Q: The target is a DNA-directed RNA polymerase from Thermoproteota, possibly a single domain, and the binder is an antibody Fv.

Target: MPNMKQYTERDYIDEKLLMAVDKAAEILAEHISEWSDTIDAYWLLRRHEDEVGIPVTYDIVEQAVEKVRKTLESTDHSVSQVKV

Starting design: VH: EVQLVESGAEVKKPGASVKVSCKASGYTFTDSLLHWVRQAPGQRLEWMGWIFVVVGKTKYSQKFQDRVTITRDTSASTAYMELSSLRSEDTAIYYCARLQLYNISLSTGRFTYILEYWGQGTLVTVSS VL: QSALTQPASVSGSPGQSITISCTGTSSDVGNLKYVSWFQQHPGKAPKLMLYDVSNRPSGVSSRFSGSKSGNTASLTISGLQAEDEADYYCSSRLRDYIYVFGGGTKLTVL

Backbone model:
């Protein structure tokens, strides 16, 4: 039988973190021309902290930046000159 | 006015460590990224690393990463650079420098980073 | 050895224009997008003269100008003056806010 796991406080926190990373990545993508690296992205996301939904930490920013970079890499090599 | 004031000159033996301080004033210390750059006599400027003050994240030059530690004390508005296992070739002037964040346009949203403010330099002499 | 190459020295007479080059030899210098130039007099900290290739900080004379072509950035000083005699360093800001410095150029005003 699969291992049954109760929904816990940790699971709620993990879900909010994942939602925050996804929202942060969405904001970074919407503003792609305004940042080039994690510190630019950090300050941009701090300005949009209300939309992120939890306090912006450096770890959220790193994960969001990486998510945007992976998306750009996987979608089209013909735009490879656009560096994020 | 923005100022970075470094600690006084140091004389060290090979194998020792040195810790240089950089006290900031005239701006919000946590809004900065502070660099450490050294210059041996008659030599080029050499980047050592930075600290992003608000979160304490560091980045080190590959050359120094095994021997350098950059820290800060936000309550004292002070950054520190510690270099261990000193050798004679570590004799240099050590500078702290503020990477200034400049949001120059609301219409473009672009950030500009300017390495404009430097400490006066700290001479570290390593001799037997 | 620096990845940014500068001439060891240049010289000029008062009133002339001179140019100091800064050549990147590989992709690890960031294609020279974020080049800065620093002036350093003996015993002093570096002073920022130009950032992002061609922008002057407040208080820097318009005699100092910058440009880039291919893998070479240039600092030009027009109307050369005795106080311009100093060491000049180019630098490139790379990803993760890493800085690389050129070897420096000693400007002599004859």
């Amino acid at each position: 039988m699969p291992n049954m796991k109760q929904y816990t406080e940790r699971d709620y926190i993990d879900e909010k973190l994942l939602m925050a990373v996804d929202k942060a990545a969405e904001i970074l993508a919407e503003h792609i021309s305004e940042w080039s690296d994690t510190i630019d992205a950090y300050w941009l996301l701090r300005r949009h902290e209300d939309e992120v939904g939890i306090p912006v930490t450096y770890d959220i920013v790193e994960q969001a930046v990486e998510k945007v970079r992976k998306t750009l890499e996987s979608t089209d090599h013909s735009v490879s000159q656009v560096k994020v | 006015e923005v100022q970075l004031v470094e600690s006084g000159a140091e004389v060290k033996k090979p194998g020792a460590s040195v810790k240089v301080s950089c006290k900031a004033s005239g701006y919000t210390f946590t809004d900065s990224l502070l660099h450490w750059v050294r210059q041996a006599p008659g030599q080029r400027l050499e980047w050592m690393g930075w600290i992003f003050v608000v979160v304490g994240k560091t980045k080190y030059s590959q050359k120094f990463q095994d021997r350098v530690t950059i820290t800060r004390d936000t309550s004292a508005s002070t950054a520190y650079m510690e270099l261990s296992s000193l050798r004679s070739e570590d004799t240099a002037i050590y500078y702290c420098a503020r990477l200034q964040l400049y949001n120059i346009s609301l219409s473009t949203g672009r950030f500009t980073y300017i390495l404009e403010y430097w400490g006066q330099g700290t001479l570290v002499t390593v001799s037997s | 050895q620096s990845a940014l190459t500068q001439p060891a020295s240049v010289s000029g007479s008062p009133g002339q224009s001179i140019t100091i080059s800064c050549t990147g030899t590989s992709s690890d210098v960031g294609n020279l997008k974020y080049v800065s130039w620093f002036q350093q007099h003996p015993g002093k900290a570096p002073k920022l003269m130009l950032y992002d290739v061609s922008n002057r900080p407040s208080g820097v004379s318009s005699r100092f100008s910058g440009s880039k072509s291919g893998n070479t950035a240039s600092l030009t000083i027009s109307g050369l003056q005795a106080e311009d005699e100093a060491d000049y360093y180019c630098s490139s800001r790379l990803r993760d806010y890493i800085y690389v410095f050129g070897g420096g150029t000693k400007l002599t005003v004859l």

How does the antibody sit?

A: It covers a mostly helical patch. Heavy-chain Phe52 lies against target Ile39, Tyr42, Trp43 and Tyr58, the CDR-H3 loop reaches Trp43, Leu44 and Arg47, and heavy-chain Tyr113 and light-chain Tyr97 hydrogen-bond to target Asp40. Numbering is sequential along each chain. Every structure and binding outcome here is computed, not measured.

Q: What does the first round, light-chain Tyr34His + Arg95Ile, do?

A: It is predicted to be neutral, so the starting design remains the current lead. Neither position holds a steady target contact before or after.

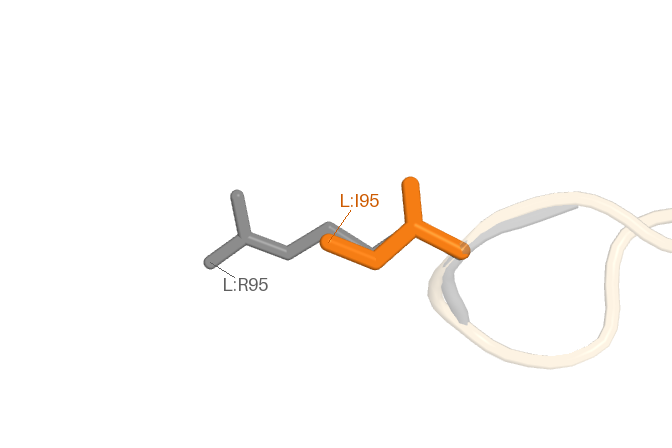
Light-chain Arg95Ile, with no target residue near enough to draw; close-ups show old side chains in gray, new ones in orange and target residues in blue. Here and below, any dashes link polar atoms that lie close in one sampled model; only those that persist from model to model count as bonds in the text.

Q: And heavy-chain Gln100Glu + Gly109Asn?

A: The pair is expected to help and becomes the current lead. Gly109 only grazes target Glu34 and Arg47, and neither new residue makes a steady contact, so the contacts leave the gain unexplained.

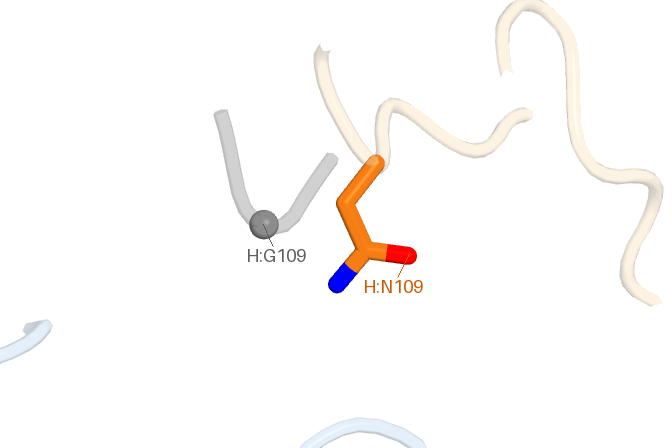
Heavy-chain Gly109Asn, with no target residue within drawing range.

Q: What about heavy-chain Val55Leu?

A: It ranks lower and is dropped. Valine rests on target Tyr58, whereas the leucine variant has no reliable pose. A longer side chain may be hard to fit beside that ring.

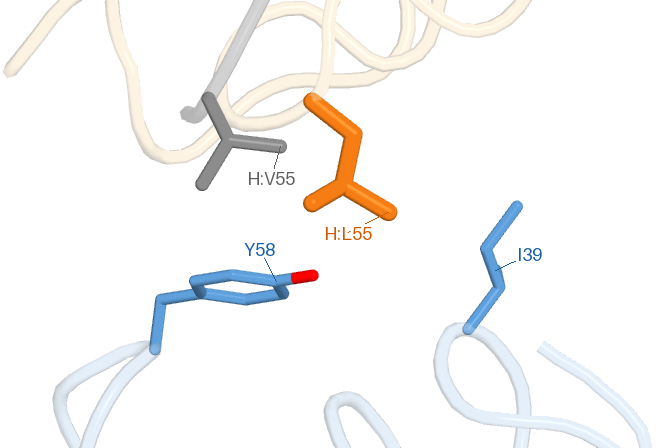
Heavy-chain Val55Leu with target Ile39 and Tyr58.

Q: How does heavy-chain Leu33Tyr + Phe52Ala, plus light-chain Tyr97Phe, fare?

A: It is expected to hurt badly and is discarded. In the current lead, Leu33 touches target Trp43, Phe52 fills the hydrophobic patch, and Tyr97 bonds to target Asp40. Alanine removes a central ring, phenylalanine lacks the bonding hydroxyl, and tyrosine adds bulk at 33. With no dependable pose, the blame cannot be divided.

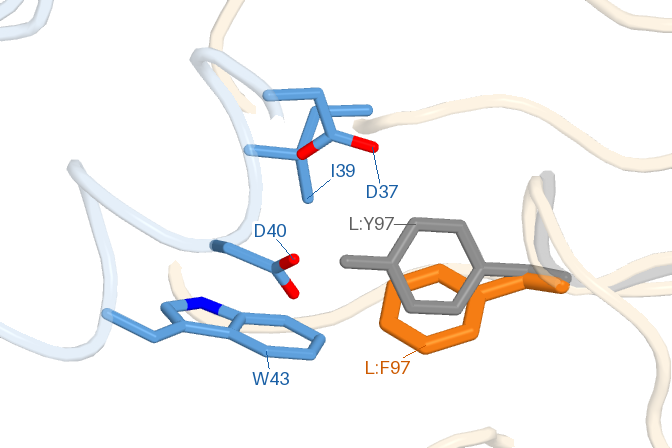
Light-chain Tyr97Phe overlaid on the earlier pose, with target Asp37, Ile39, Asp40 and Trp43.

Q: What happens with heavy-chain Leu101Tyr?

A: It is predicted to be beneficial and joins the current lead. Leucine leans on target Arg47; tyrosine keeps that contact, hydrogen-bonds to the arginine and also meets target Trp43. A ring with a polar tip plausibly suits these aromatic and charged neighbours.

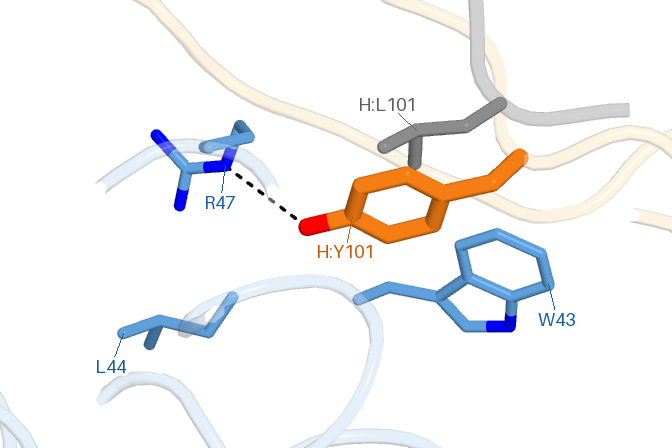
Heavy-chain Leu101Tyr with target Trp43, Leu44 and Arg47.

Q: And heavy-chain Val54Pro + Val55Pro + Leu106Pro?

A: This ranks higher, and all three prolines carry forward. Position 54 goes from brushing target Tyr42 to sitting against it, 55 stays on target Tyr58, and 106 still has no steady contact. Heavy-chain Asp31 gains a hydrogen bond to Tyr42, while heavy-chain Leu33 leaves target Ile39. Proline stacks well on aromatic rings and stiffens loops, which may contribute, though no change is isolated.

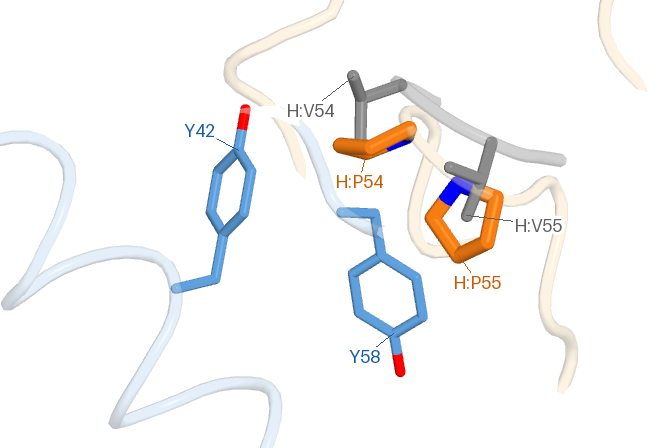
Heavy-chain Val54Pro and Val55Pro with target Tyr42 and Tyr58.

Q: What comes of heavy-chain Tyr101Lys + Asn103Ile?

A: The design ranks far lower and is set aside. Lysine keeps tyrosine's contact with target Trp43 but puts a positive charge near target Arg47, and heavy-chain Phe111 loses its contact with that arginine. Position 103 makes no steady contact either way, so repulsion is the likelier cause.

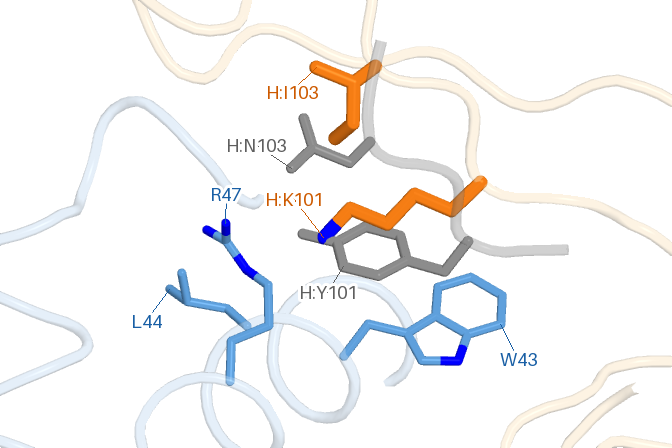
Heavy-chain Tyr101Lys and Asn103Ile with target Trp43, Leu44 and Arg47.

Q: How about heavy-chain Asp31Glu + Phe52Ile, plus light-chain Tyr97Trp?

A: These are predicted to be strongly deleterious and are not kept. All three reshape contact residues: Asp31 forms a salt bridge with target Arg46, Phe52 spans the hydrophobic patch, and Tyr97 bonds to target Asp37 and Asp40. The variant's pose is too uncertain to show which matters.

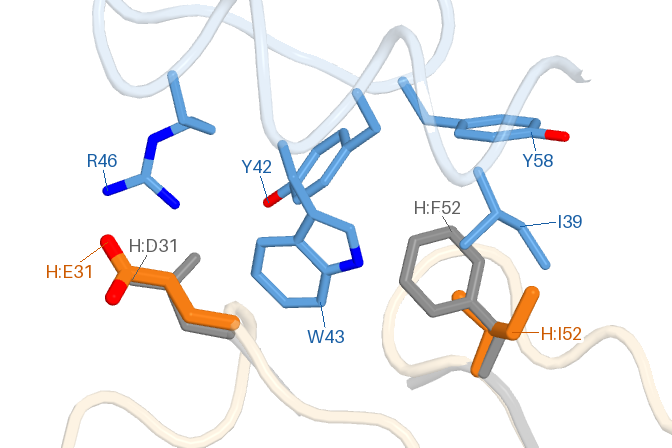
Heavy-chain Phe52Ile and Asp31Glu overlaid on the earlier pose, with target Ile39, Tyr42, Trp43, Arg46 and Tyr58.

Q: And heavy-chain Asp31Leu + Tyr101Asp + Tyr113Phe?

A: The set is expected to hurt greatly, so the current lead stands. Leu31 touches target Trp43 and Arg46 but gives up the salt bridge and the bond to target Tyr42. Asp101 loses Trp43 and target Arg47, despite a charge that might attract arginine. Phe113 loses the bond to target Asp40, and the pose shifts. Any of these could contribute.

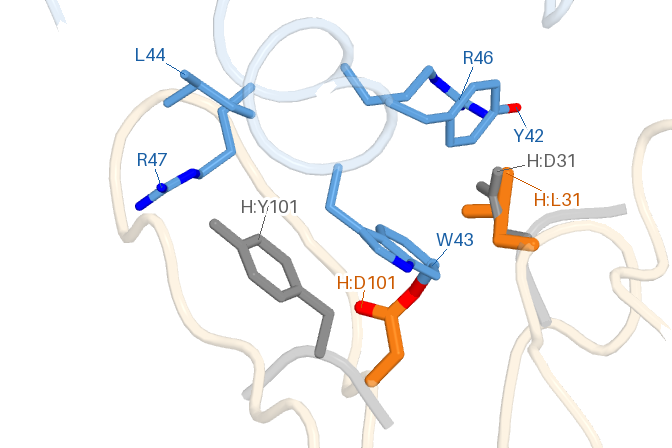
Heavy-chain Asp31Leu and Tyr101Asp with target Tyr42, Trp43, Leu44, Arg46 and Arg47.

Q: Where does heavy-chain Ser32His + Phe52Leu land?

A: It ranks much lower and is dropped. Position 32 only skims target Trp43 with either residue. Leu52 retains the aromatic neighbours but misses target Ile39. As the pose moves, heavy-chain Asp31 loses its bond to target Tyr42, and heavy-chain Pro54 loses contact with it. Phenylalanine's broad face may be what seats this region.

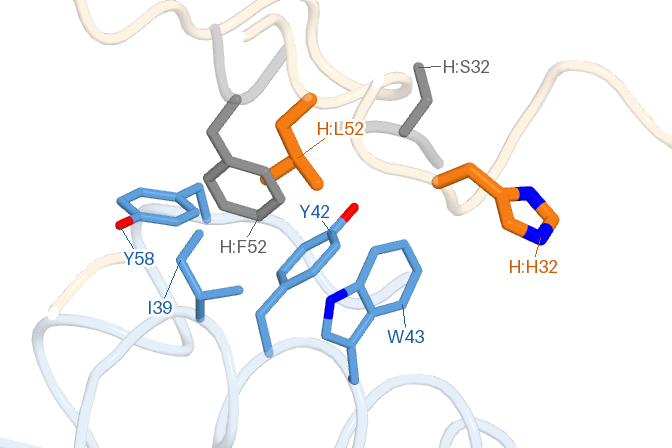
Heavy-chain Phe52Leu and Ser32His with target Ile39, Tyr42, Trp43 and Tyr58.

Q: What of heavy-chain Asp31Glu + Asn109Gly?

A: The pair is predicted to be deleterious and is not adopted. Glutamate preserves the salt bridge to target Arg46 but loses the bond to target Tyr42. Position 109 makes only glancing contacts either way. The missing bond may matter, but the two changes cannot be separated.

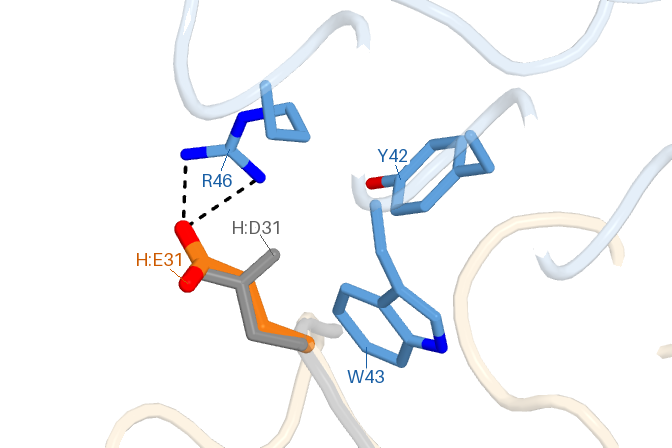
Heavy-chain Asp31Glu with target Tyr42, Trp43 and Arg46.

Q: And heavy-chain Asn103Pro + Ile114Leu, plus light-chain Asn31Asp?

A: They are expected to help and form the new current lead. Pro103 meets target Arg47, where asparagine had no steady contact; the other two positions stay off the target. Heavy-chain Thr108 gains a bond to target Glu34, while heavy-chain Tyr101 leaves Arg47 and heavy-chain Tyr113 loses its Asp40 bond. CDR-H3 may be settling differently, though the credit belongs to the set.

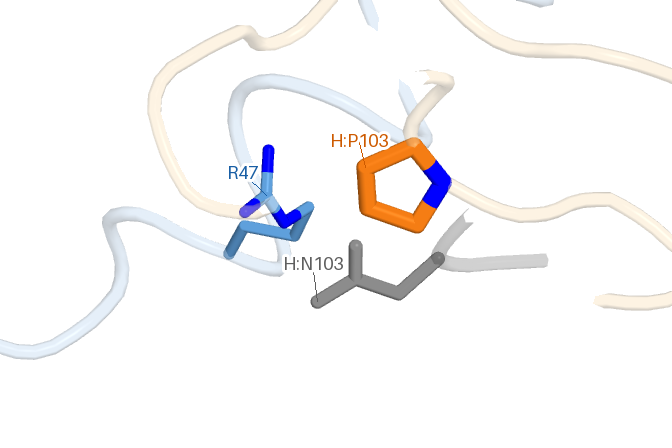
Heavy-chain Asn103Pro with target Arg47.

Q: What does light-chain Tyr97Gln do?

A: It ranks far lower and is discarded. Tyrosine bonds to target Asp37 and lies against it, Ile39 and Trp43. Glutamine keeps only Ile39, and heavy-chain Phe52 loses its own Ile39 contact. A flexible polar side chain apparently cannot replace the ring and hydroxyl.

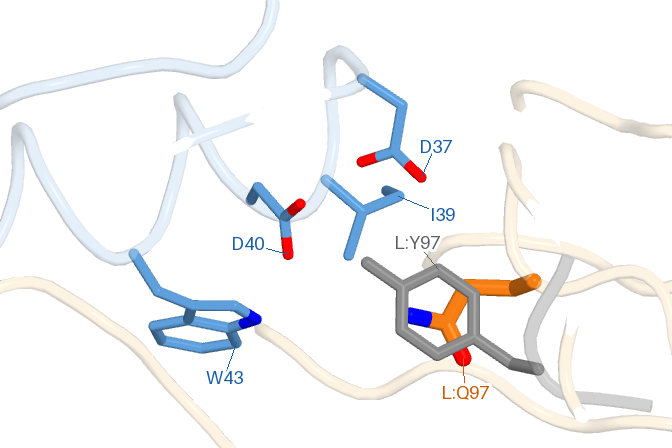
Light-chain Tyr97Gln with target Asp37, Ile39, Asp40 and Trp43.

Q: And light-chain Asp96Pro?

A: It is predicted to be highly deleterious, leaving the current lead unchanged. Aspartate's salt bridge to target Lys83 disappears, and proline just grazes target Asp37. Neighbouring light-chain Tyr97 switches its bond from Asp37 to target Asp40. Both lost charge and a constrained backbone could be responsible.

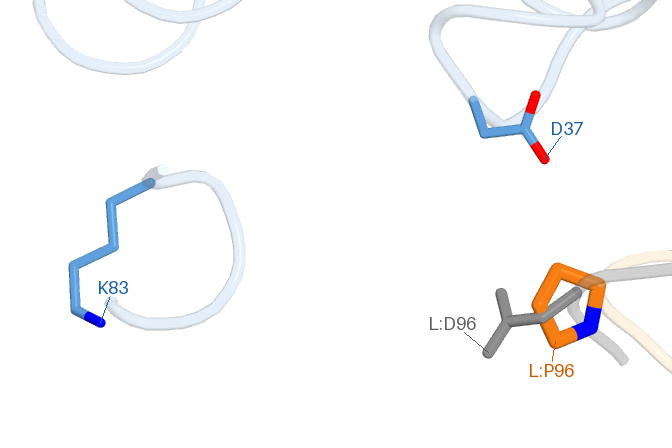
Light-chain Asp96Pro with target Asp37 and Lys83.

Q: How does heavy-chain Pro55Thr + Lys57Met + Asn109Thr do?

A: It is expected to hurt severely and is not kept. In the current lead, Pro55 rests on target Tyr58, Lys57 has no steady contact, and Asn109 now bonds to target His31, Glu34, Arg47 and His48. Threonine might disturb either site, but no trustworthy pose emerges to tell.

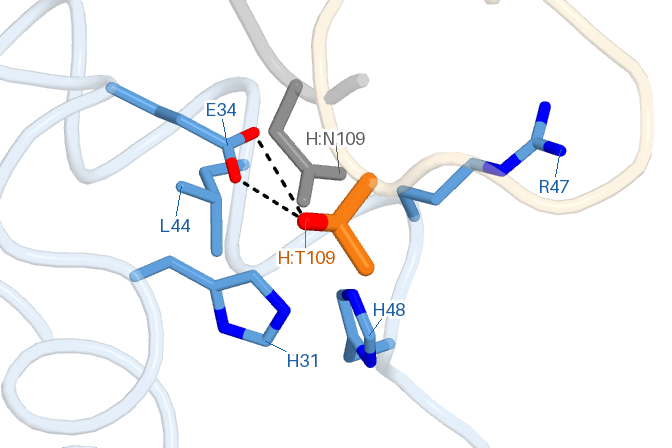
Heavy-chain Asn109Thr with target His31, Glu34, Leu44, Arg47 and His48.

Q: What about heavy-chain Asp31Glu + Tyr101Gln + Asn109Gly?

A: It ranks about level, and the current lead stays. Glu31 retains the salt bridge to target Arg46, Gln101 keeps target Trp43 and adds a bond to target Arg47, and Gly109 gives up asparagine's hydrogen bonds. Glutamine may be compensating, or those bonds may matter less than they appear to.

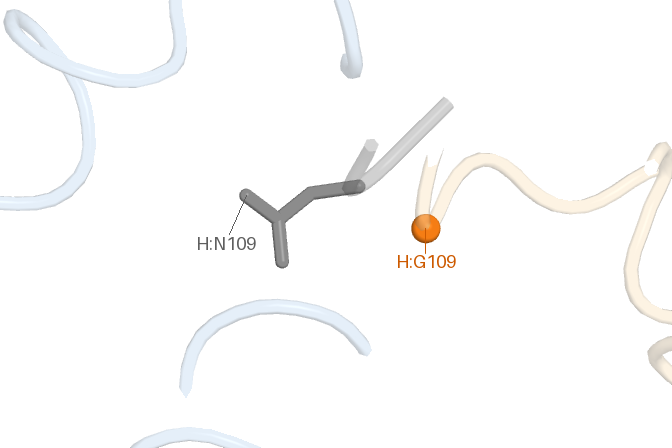
Heavy-chain Asn109Gly, with no target residue close enough to show.

Q: Which design is best overall?

A: The one carrying heavy-chain Val54Pro + Val55Pro + Gln100Glu + Leu101Tyr + Asn103Pro + Leu106Pro + Gly109Asn + Ile114Leu and light-chain Asn31Asp. It ranks far higher than the start, with a confidently predicted interface.

Final design: VH: EVQLVESGAEVKKPGASVKVSCKASGYTFTDSLLHWVRQAPGQRLEWMGWIFVPPGKTKYSQKFQDRVTITRDTSASTAYMELSSLRSEDTAIYYCARLEYYPISPSTNRFTYLLEYWGQGTLVTVSS VL: QSALTQPASVSGSPGQSITISCTGTSSDVGDLKYVSWFQQHPGKAPKLMLYDVSNRPSGVSSRFSGSKSGNTASLTISGLQAEDEADYYCSSRLRDYIYVFGGGTKLTVL

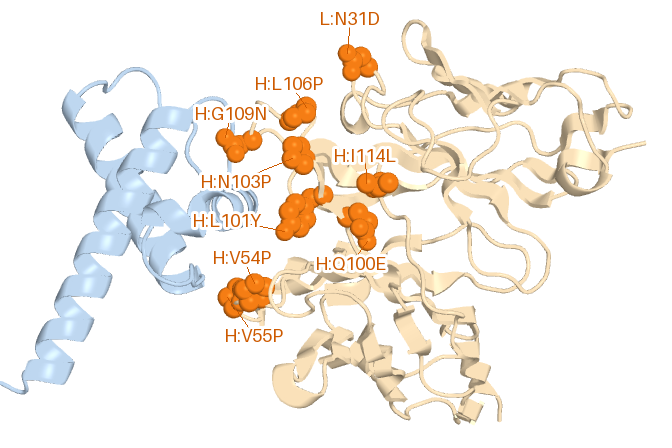
The final complex, with the target in pale blue, the binder in pale orange and side chains that differ from the start as orange spheres.

Q: What does this target want from a binder?

A: The predictions favor rings against target Ile39, Tyr42, Trp43 and Tyr58: heavy-chain Phe52 at the centre, compact prolines at heavy-chain 54 and 55, and light-chain Tyr97, which also bonds to target Asp37. At heavy-chain 101 they prefer tyrosine to leucine, though glutamine is tolerated in one combination.

Around that core, they favor acids at heavy-chain 31 and light-chain 96, facing target Arg46 and Lys83. Heavy-chain Pro103 and Phe111 cover target Arg47, and polar heavy-chain Thr108 and Asn109 meet target Glu34, although Asn109 does not appear indispensable.

Single changes argue against leucine at heavy-chain 55, glutamine at light-chain 97 and proline at light-chain 96. With less certainty, since they come from combined changes, the predictions also discourage replacing heavy-chain Phe52 with a smaller residue or putting either charge at heavy-chain 101.